# Fitting a nanobody to a death-on-curing family toxin

The site on this bacterial toxin, a death-on-curing family member from a type II toxin-antitoxin system, posed a mixed chemical problem. A largely hydrophobic helix, flanked by basic side chains, lay beside a glycine-rich loop. A binder had to cover the greasy surface without stripping water from polar groups it could not satisfy.

Target sequence: MLSLHLGGAAGLRDKGALDSALAQPSMSFGGQDLYPTLIDKAAALGFSLISNHPFIDGNKRIGHAVMVIFLKLNGMDIEAPMDEQERLILSVAAGETGRDAFKCMAERA

Starting nanobody (VHH): QVQLVESGGGLVQAGGSLRLSCAASGSTSGILYTGWYRQAPGKQRELVAAIIANLLNMYADSVKGRFTLSRDNAKNTVYLQMNSLKPEDTAVYYCNVEDGNSYWGQGTQVTVSS

The two are predicted to dock like this:
Amino acid sequence: MLSLHLGGAAGLRDKGALDSALAQPSMSFGGQDLYPTLIDKAAALGFSLISNHPFIDGNKRIGHAVMVIFLKLNGMDIEAPMDEQERLILSVAAGETGRDAFKCMAERA
Amino acid sequence: QVQLVESGGGLVQAGGSLRLSCAASGSTSGILYTGWYRQAPGKQRELVAAIIANLLNMYADSVKGRFTLSRDNAKNTVYLQMNSLKPEDTAVYYCNVEDGNSYWGQGTQVTVSS
């Protein structure tokens, strides 16, 4: 489902970290998706990009944008206020909040 | 403020190709993403492709493998190369830039005949 391509190498810190984050939405155990819903996949993608730190700069902004665009490409929008989204992103980057907080925000959108 | 001008639309037969351009002018505080949306008659506007932070390209499943994003930074222009066009690709295509504010172009008509 996710078709995501690196447009240039200049901003990349760790390709393995990027590849790992991009693989998260498609992960499965025993033939079952680890992230079964669209919201689960979006949250996994955003969280992993922020946490894995694959880019030299902008990991929070890029991870947030990728999650938003992933949802929009699948017909969904997050309607939560931008400051609430930013607060959750900063909390994730600080290790204070997990993927479930992103999921809850996206579900209320 | 940012102004966006789309071009490159037109009438093409199924299986053909078009390249859309979105030329940006004005000042930005840092583009988060540039997206291409389309709206067919009687349907809701949908995102089909986006370039995020000049690093990552993402595509809707319906256009994956047929549409390709590219950018010419010197011209502040984003291109959407549309190959293997189908009648269901018929729509007005809109360029969108997000930098904390949302900017839209006027739209360009793409019509694919069978």

All structures and binding outcomes here were computed, with nothing measured. Numbering is sequential along each chain and follows no antibody scheme. Edits always refer to the binder, and each mutant was built on the best design so far.

## CDR2 and the target's N-terminal loop

In the starting model, binder Leu32, Tyr33, Ile52 and Met58 lay against the helix running from target Arg61 to Leu73, while binder positions 55 to 59 followed the N-terminal loop.

The first mutant combined A53M, N57D and S102T. Binder Ala53 had rested on target Ile62, Asn57 had grazed target Ser3, Leu4 and His5, and Ser102 had no lasting partner. Predicted binding was essentially unchanged. Met53 also reached target Arg61, Asp57 formed a backbone hydrogen bond with target His5, and Thr102 stayed uninvolved, so the added contacts brought no evident benefit.

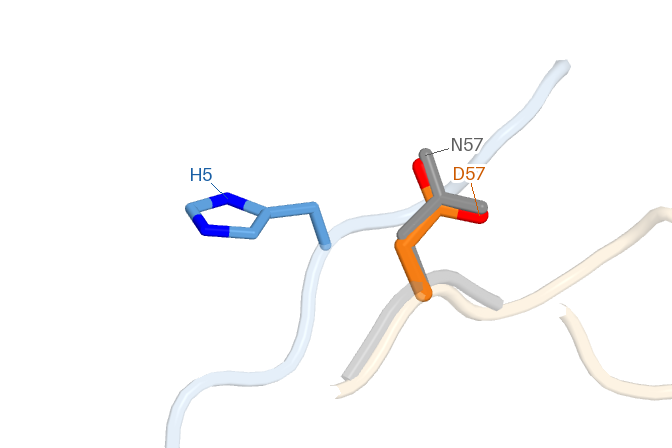
N57D beside target His5, with the old side chain gray, the new one orange and target residues blue. Only one of the repeated predictions is pictured each time, with dashes for its possible hydrogen bonds; the text follows the consensus of the predictions, so the two can differ.

Next came L32F and Y59F, where Leu32 had touched target Arg61 and Ala65, and Tyr59 target Ser3. The pair made little difference to predicted binding. Phe32 added target Ile62, while Phe59 paired backbones with target Ser3 and leaned on His5. Binder Ala50 and Met58 lost target Ile69 and Leu2, respectively, perhaps cancelling those gains.

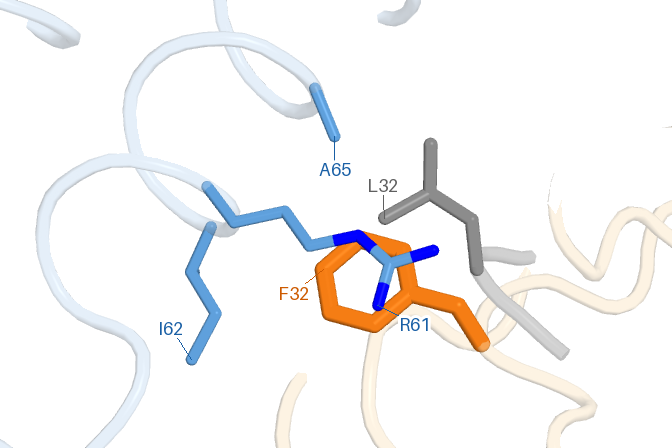
L32F among target Arg61, Ile62 and Ala65.

I52V, N57Y and Y59E altered the same two loop-facing positions along with Ile52, which had covered target Ala65, Val66 and Ile69. The complex was predicted to be about as stable as before. Of those three, the smaller valine kept only Val66. Tyr57 bonded to the backbone of target His5 and touched Gly7, and Glu59 hydrogen-bonded to target Ser3. Gains on the loop may have offset thinner helix packing.

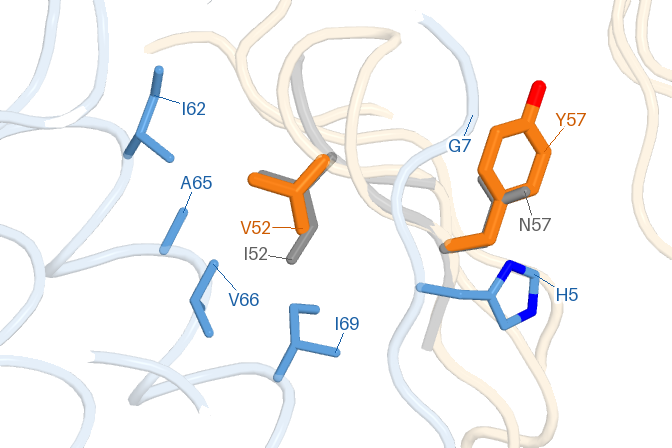
I52V and N57Y with target His5, Gly7, Ala65, Val66 and Ile69.

L32S, N57T and Y59D put small polar residues where the binder had met target Arg61, Ala65 and the loop around Ser3. Predicted binding held level. Ser32 made no lasting contact, but Thr57 and Asp59 paired with the backbones of target His5 and Ser3. Binder Tyr33 picked up target Ala65, possibly covering for the missing leucine.

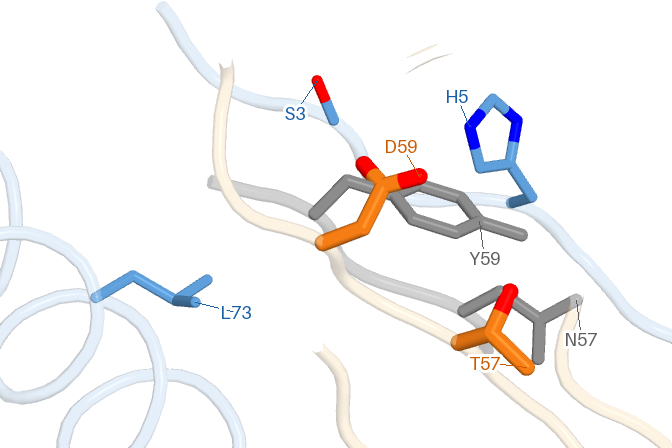
N57T and Y59D near target Ser3, His5 and Leu73.

Y33H and N57L replaced the tyrosine on target Ile69 and the asparagine skimming the loop. Together they were predicted to neither stabilize nor destabilize the complex. His33 kept that contact, Leu57 bonded to the backbone of target His5 and touched Gly7, and binder Leu32 lost target Ala65. Very different residues at binder position 57 had now made this bond without a net gain.

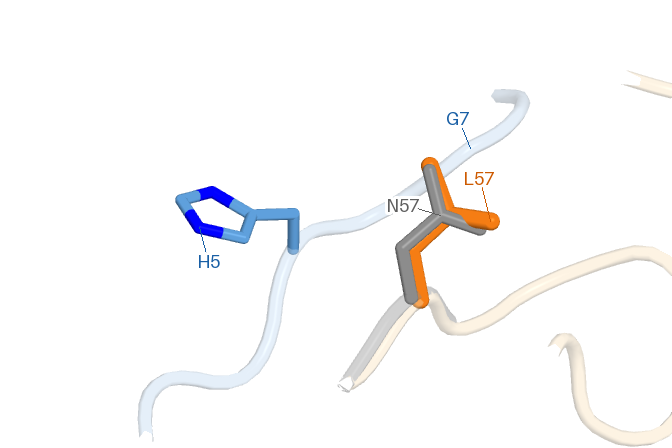
N57L against target His5 and Gly7.

Still on the starting design, Y33F, L56M and N57L changed residues that had touched target Ile69, touched target Leu4 and brushed the loop, respectively. Predicted binding was stronger, and all three edits were carried forward. Phe33 covered target Val68 and Ile69, Met56 reached target Phe55, and Leu57 paired backbones with target Ser3 while resting on His5. A ring without a hydroxyl and a flexible methionine plausibly suited these nonpolar surfaces, though no edit was tested alone.

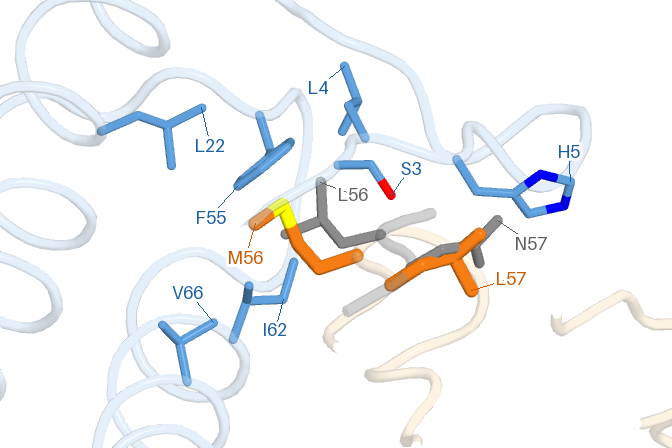
L56M and N57L with target Ser3, Leu4, His5 and Phe55.

L57E and Y59F then replaced that leucine on target Ser3 and His5, plus a tyrosine now only grazing target Met1, Ser3 and Leu73. There was no appreciable change in predicted binding. Glu57 kept the leucine's contacts and added a hydrogen bond to target His5, while Phe59 bonded to the backbone of target Met1. The new bonds may merely have replaced bonds to water.

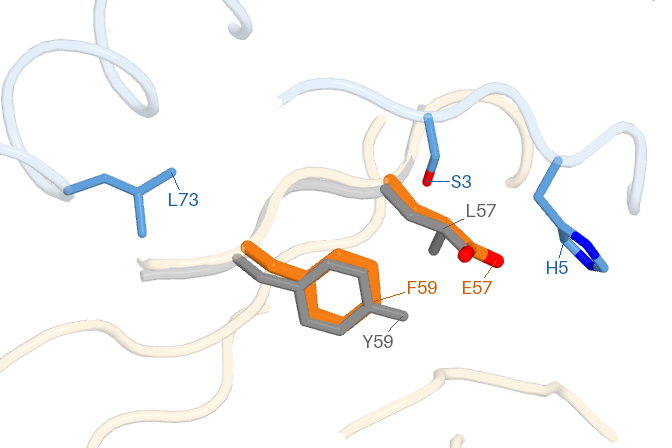
L57E and Y59F near target Ser3, His5 and Leu73.

## The helix face and its border with the loop

L32F, N54T and Y59L arrived together. Leu32 had sat against target Arg61, Ala65 and Met82, Asn54 had bonded to the backbone of target Gly7, and Tyr59 had been loosely engaged. This mutant was predicted to destabilize the complex. Phe32 traded target Met82 for Ile62, Leu59 touched target Ser3, and Thr54 disengaged. Binder Phe33, Leu47 and Ala50 also lost helix contacts. Since L32F had been tolerated earlier, N54T was a reasonable suspect.

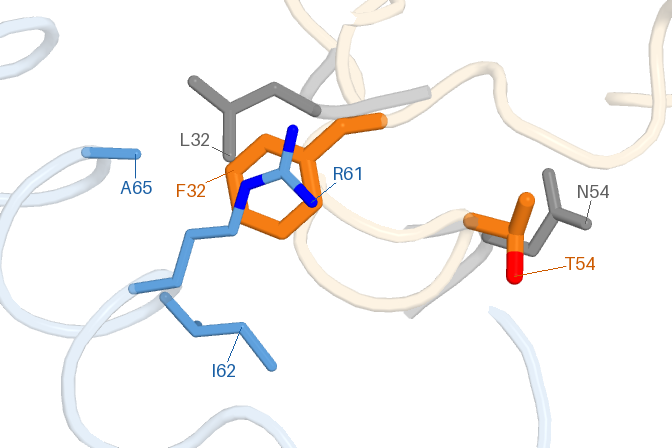
L32F and N54T with target Arg61, Ile62 and Ala65, the old binder overlaid on the new pose.

L32I and M58R changed the same leucine and the methionine nestled among target Leu2, Val66, Ile69, Phe70 and Leu73. Predicted binding was far weaker. No reliable pose emerged, so new contacts could not be read. Burying arginine's charge in such a hydrophobic patch was the likeliest cost, although the branched isoleucine may have contributed.

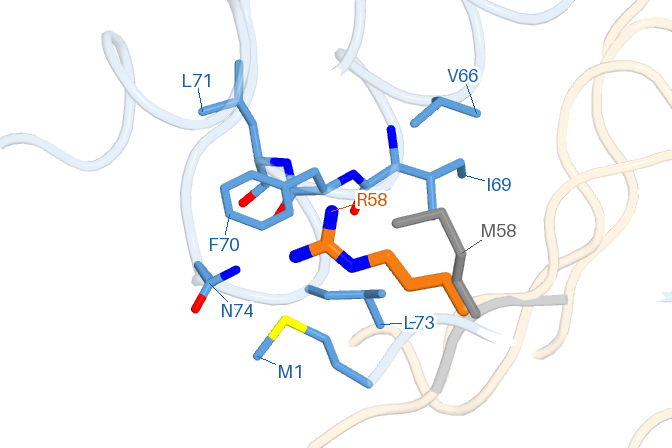
M58R overlaid on the earlier design's pose, among target Val66, Ile69, Phe70 and Leu73.

With L57W and Y59E, the residues replaced were again the leucine on target Ser3 and His5 and the loosely held tyrosine. The pair was predicted to stabilize the complex, giving a new best design so far. Trp57 lay against target His5 and bonded to its backbone, while Glu59 paired backbones with target Ser3 and hydrogen-bonded to His5. A broad ring and a carboxylate may have held the loop well enough to outweigh some lost helix contacts. Y59E had brought no net gain in other company, so context probably mattered.

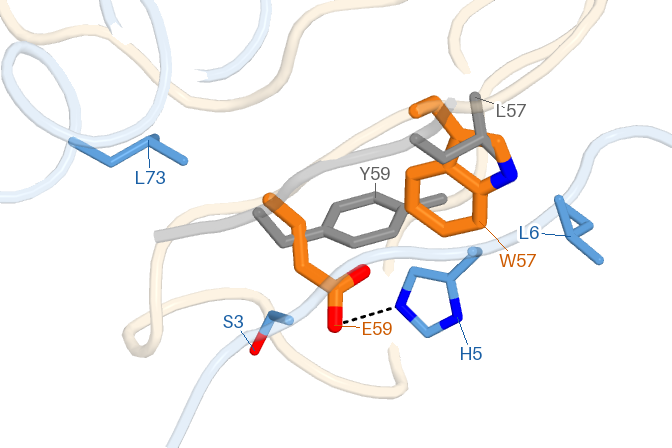
L57W and Y59E beside target Ser3, His5, Leu6 and Leu73.

L32I, L55V and M58F followed. Leu32 had touched target His64, Ala65 and Met82. Leu55 had bonded to the backbone of target Gly7 and touched Gly11 and Ile62, and Met58 had sat among target Leu4, Val66, Ile69, Phe70 and Leu73. The edits were predicted to destabilize the complex severely, and the binder could not be placed with confidence. All were hydrophobic swaps, which suggested that shape mattered as well as greasiness.

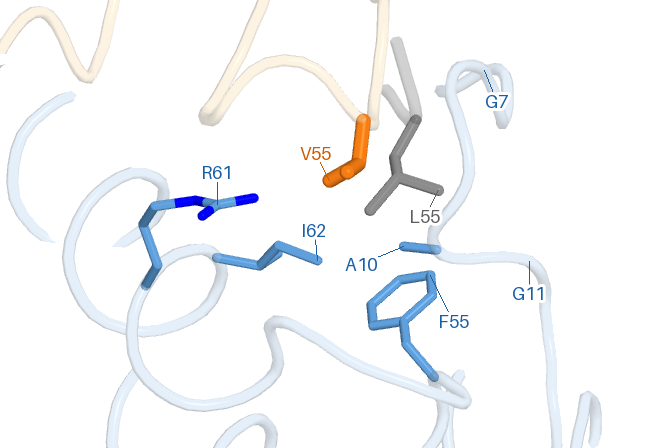
L55V with target Gly7, Gly11, Phe55 and Ile62.

Before I31L, L55R and G100S, Ile31 had made a backbone hydrogen bond to target Arg61, Leu55 had bridged the loop and target Ile62, and Gly100 had brushed target Met82. Predicted binding became much weaker. The binder adopted a different pose, with Leu31 free, Arg55 on target Leu22, and Ser100 bonded to target Asp57 and Arg61. Repulsion between the new arginine and target Arg61 could have disfavored the earlier arrangement.

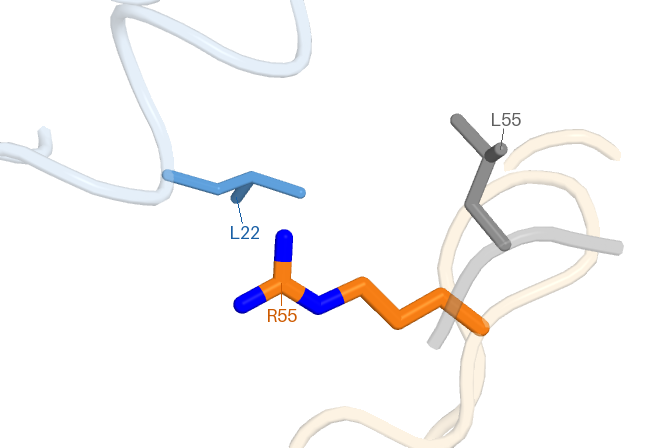
L55R near target Leu22, with the old binder overlaid on the new pose.

W57D and E59Y exchanged the residues holding target His5 and Ser3. The result was weaker predicted binding. Asp57 preserved the backbone bond and packing with target His5, but Tyr59 only skimmed the surface. Losing the glutamate's hydrogen bonds was the simplest explanation, though the tryptophan's bulk may also have counted.

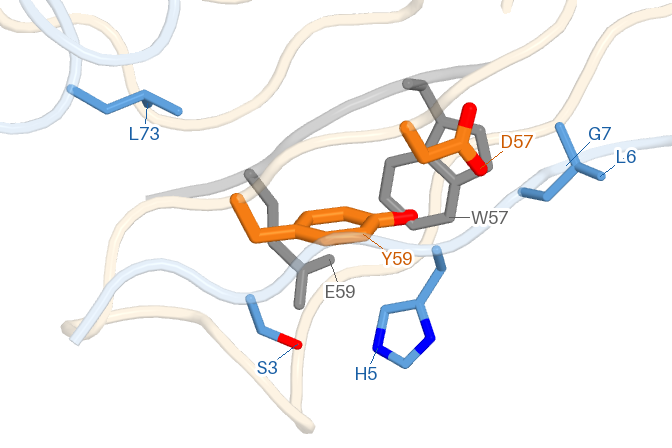
W57D and E59Y along target Ser3, His5, Leu6 and Gly7.

L32V and M56F replaced the leucine on target His64, Ala65 and Met82 and the methionine among target Leu4, Leu6, Phe55, Ile62 and Val66. A large destabilization was predicted. Phe56 kept the same partners, but Val32 scarcely reached target Ala65, and binder Ile31 and Phe33 lost helix contacts. The shorter valine probably loosened CDR1, although a poor fit of the rigid ring could not be excluded.

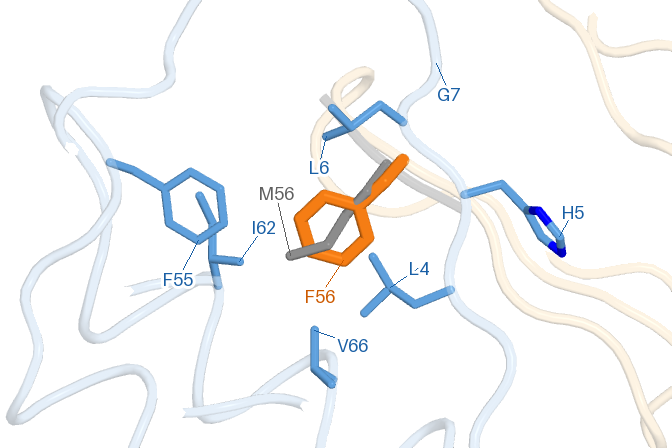
M56F among target Leu4, Leu6, Phe55, Ile62 and Val66.

## Around the target's glycine-rich stretch and Arg61

I52M and L55E changed the isoleucine on target Ala65, Val66 and Ile69 and the leucine on target Gly7, Gly11 and Ile62. Predicted binding came out stronger, and both edits were kept. Met52 had the same partners as isoleucine, while Glu55 only brushed the loop. Binder Asn54 gained target Ile62 and binder Lys64 gained target Ser3, but other contacts disappeared. The contacts did not clearly explain the improvement.

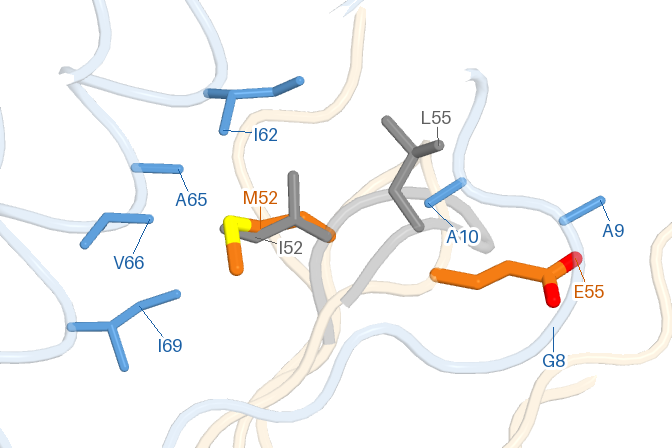
L55E and I52M with target Gly8, Ala9, Ala10, Ala65, Val66 and Ile69.

L32K, M56F and W57Y came next. Leu32 had touched target Arg61, His64, Ala65 and Met82, Met56 target Leu4, Leu6 and Phe55, and Trp57 target His5. The combination was predicted to destabilize the complex. Tyr57 kept the tryptophan's contacts, Phe56 shifted from target Phe55 toward the helix, and Lys32 lost its hold, plausibly because a cation was unwelcome beside target Arg61. A new salt bridge from binder Glu55 to that arginine did not make up the difference.

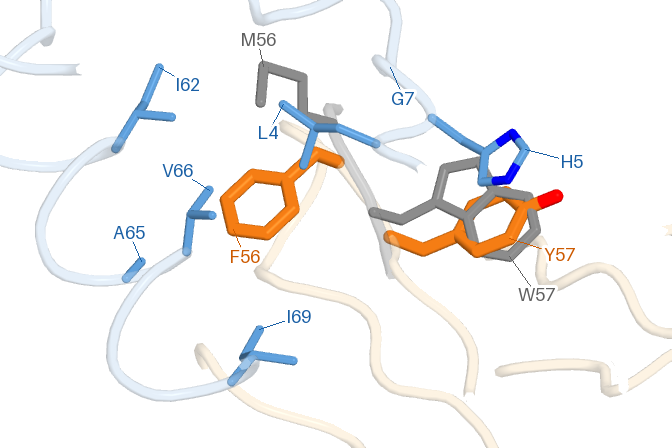
M56F and W57Y with target Leu4, His5, Ile62, Val66 and Ile69.

G30A and G100E gave side chains to glycines that had just grazed target Arg61 and Met82, respectively. Predicted binding stayed about the same, and the edits were not retained. Ala30 made a backbone hydrogen bond to target Arg61, while Glu100 lay against the similarly charged target Asp83. The bond and the repulsion may have balanced out.

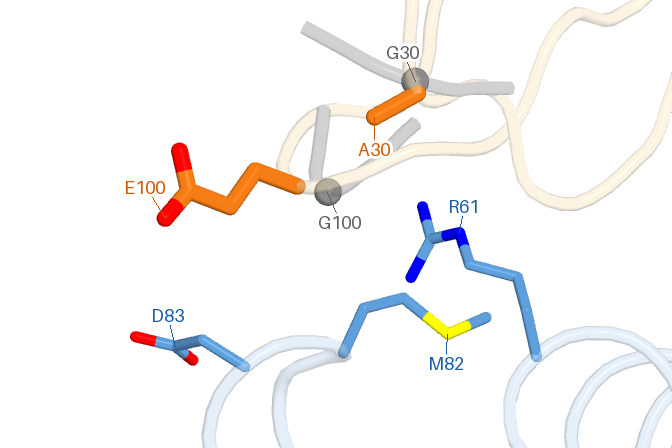
G100E and G30A near target Arg61, Met82 and Asp83.

N54E and E55T replaced the asparagine on target Ala10 and Ile62 and the glutamate skirting the loop. Much weaker binding was predicted. Glu54 found no steady partner, Thr55 stayed at the loop's margin, and binder Met56, Glu59 and Lys64 lost contacts with target Leu4 or Ser3. The disturbance seemed to spread along CDR2.

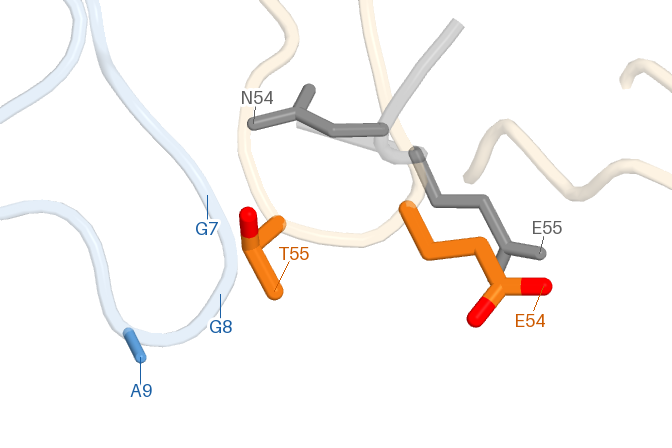
E55T and N54E by target Gly7, Gly8 and Ala9, with the old binder overlaid on the new pose.

N54K and E55D likewise changed the contact with target Ala10 and Ile62 and its lightly engaged neighbor. This pair weakened predicted binding. Asp55 bonded to the backbone of target Gly7, but Lys54 disengaged, binder Met58 swapped target Phe70 for Leu2, and contacts with target Ser3 were lost again. Threonine, glutamate and lysine had all lost contact at binder position 54, suggesting that asparagine fitted particularly well there.

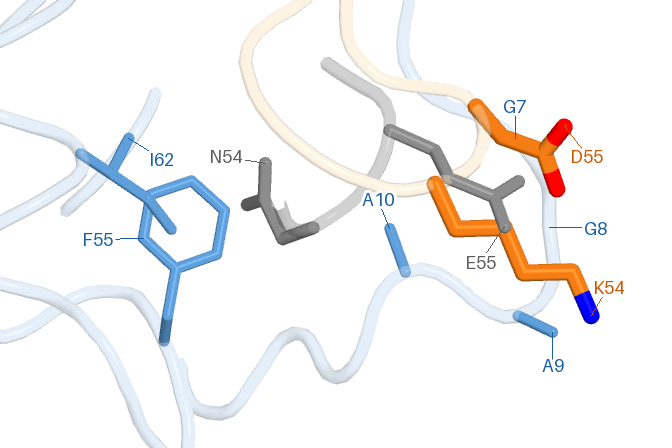
E55D and N54K with target Gly7, Ala10, Phe55 and Ile62.

## The interface as a whole

The best design overall was the mutant that introduced I52M and L55E. It differed from the start by Y33F, I52M, L55E, L56M, N57W and Y59E, and had far stronger predicted binding and a confidently modelled interface.

Final nanobody: QVQLVESGGGLVQAGGSLRLSCAASGSTSGILFTGWYRQAPGKQRELVAAIMANEMWMEADSVKGRFTLSRDNAKNTVYLQMNSLKPEDTAVYYCNVEDGNSYWGQGTQVTVSS

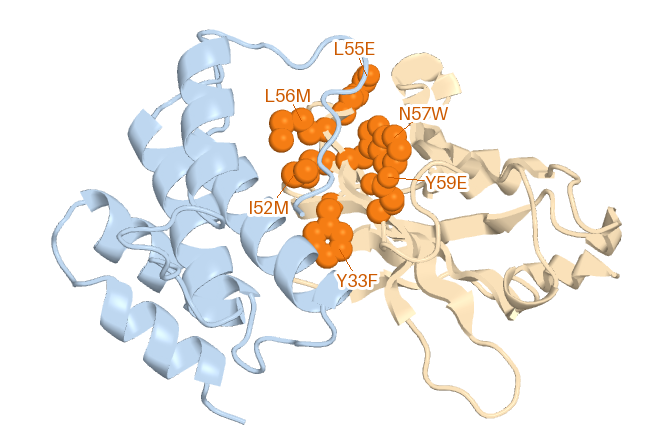
The whole final complex, with the target pale blue, the binder pale orange and side chains that differ from the start as orange spheres.

On the helix, the predictions favored nonpolar binder side chains of the right shape: Leu32 against target Ala65 and Met82, Phe33 over target Val68 and Ile69, and flexible methionines at 52 and 58 spanning target Ala65 to Leu73. Binder Met56 extended that patch to target Leu4, Leu6 and Phe55. Along the loop, they favored binder Trp57 with Glu59 to engage target His5 and Ser3, although both positions tolerated variety early on. They also favored keeping binder Asn54, with glutamate at 55 accompanying Met52.

The changes to avoid all came from combined edits, so individual blame remained uncertain. The predictions disfavored mutants with arginine or phenylalanine at binder position 58, arginine or valine at 55, phenylalanine at 56, or a replacement for Asn54. Once binder Leu32 had reached target Met82, every mutant that replaced it also had weaker predicted binding.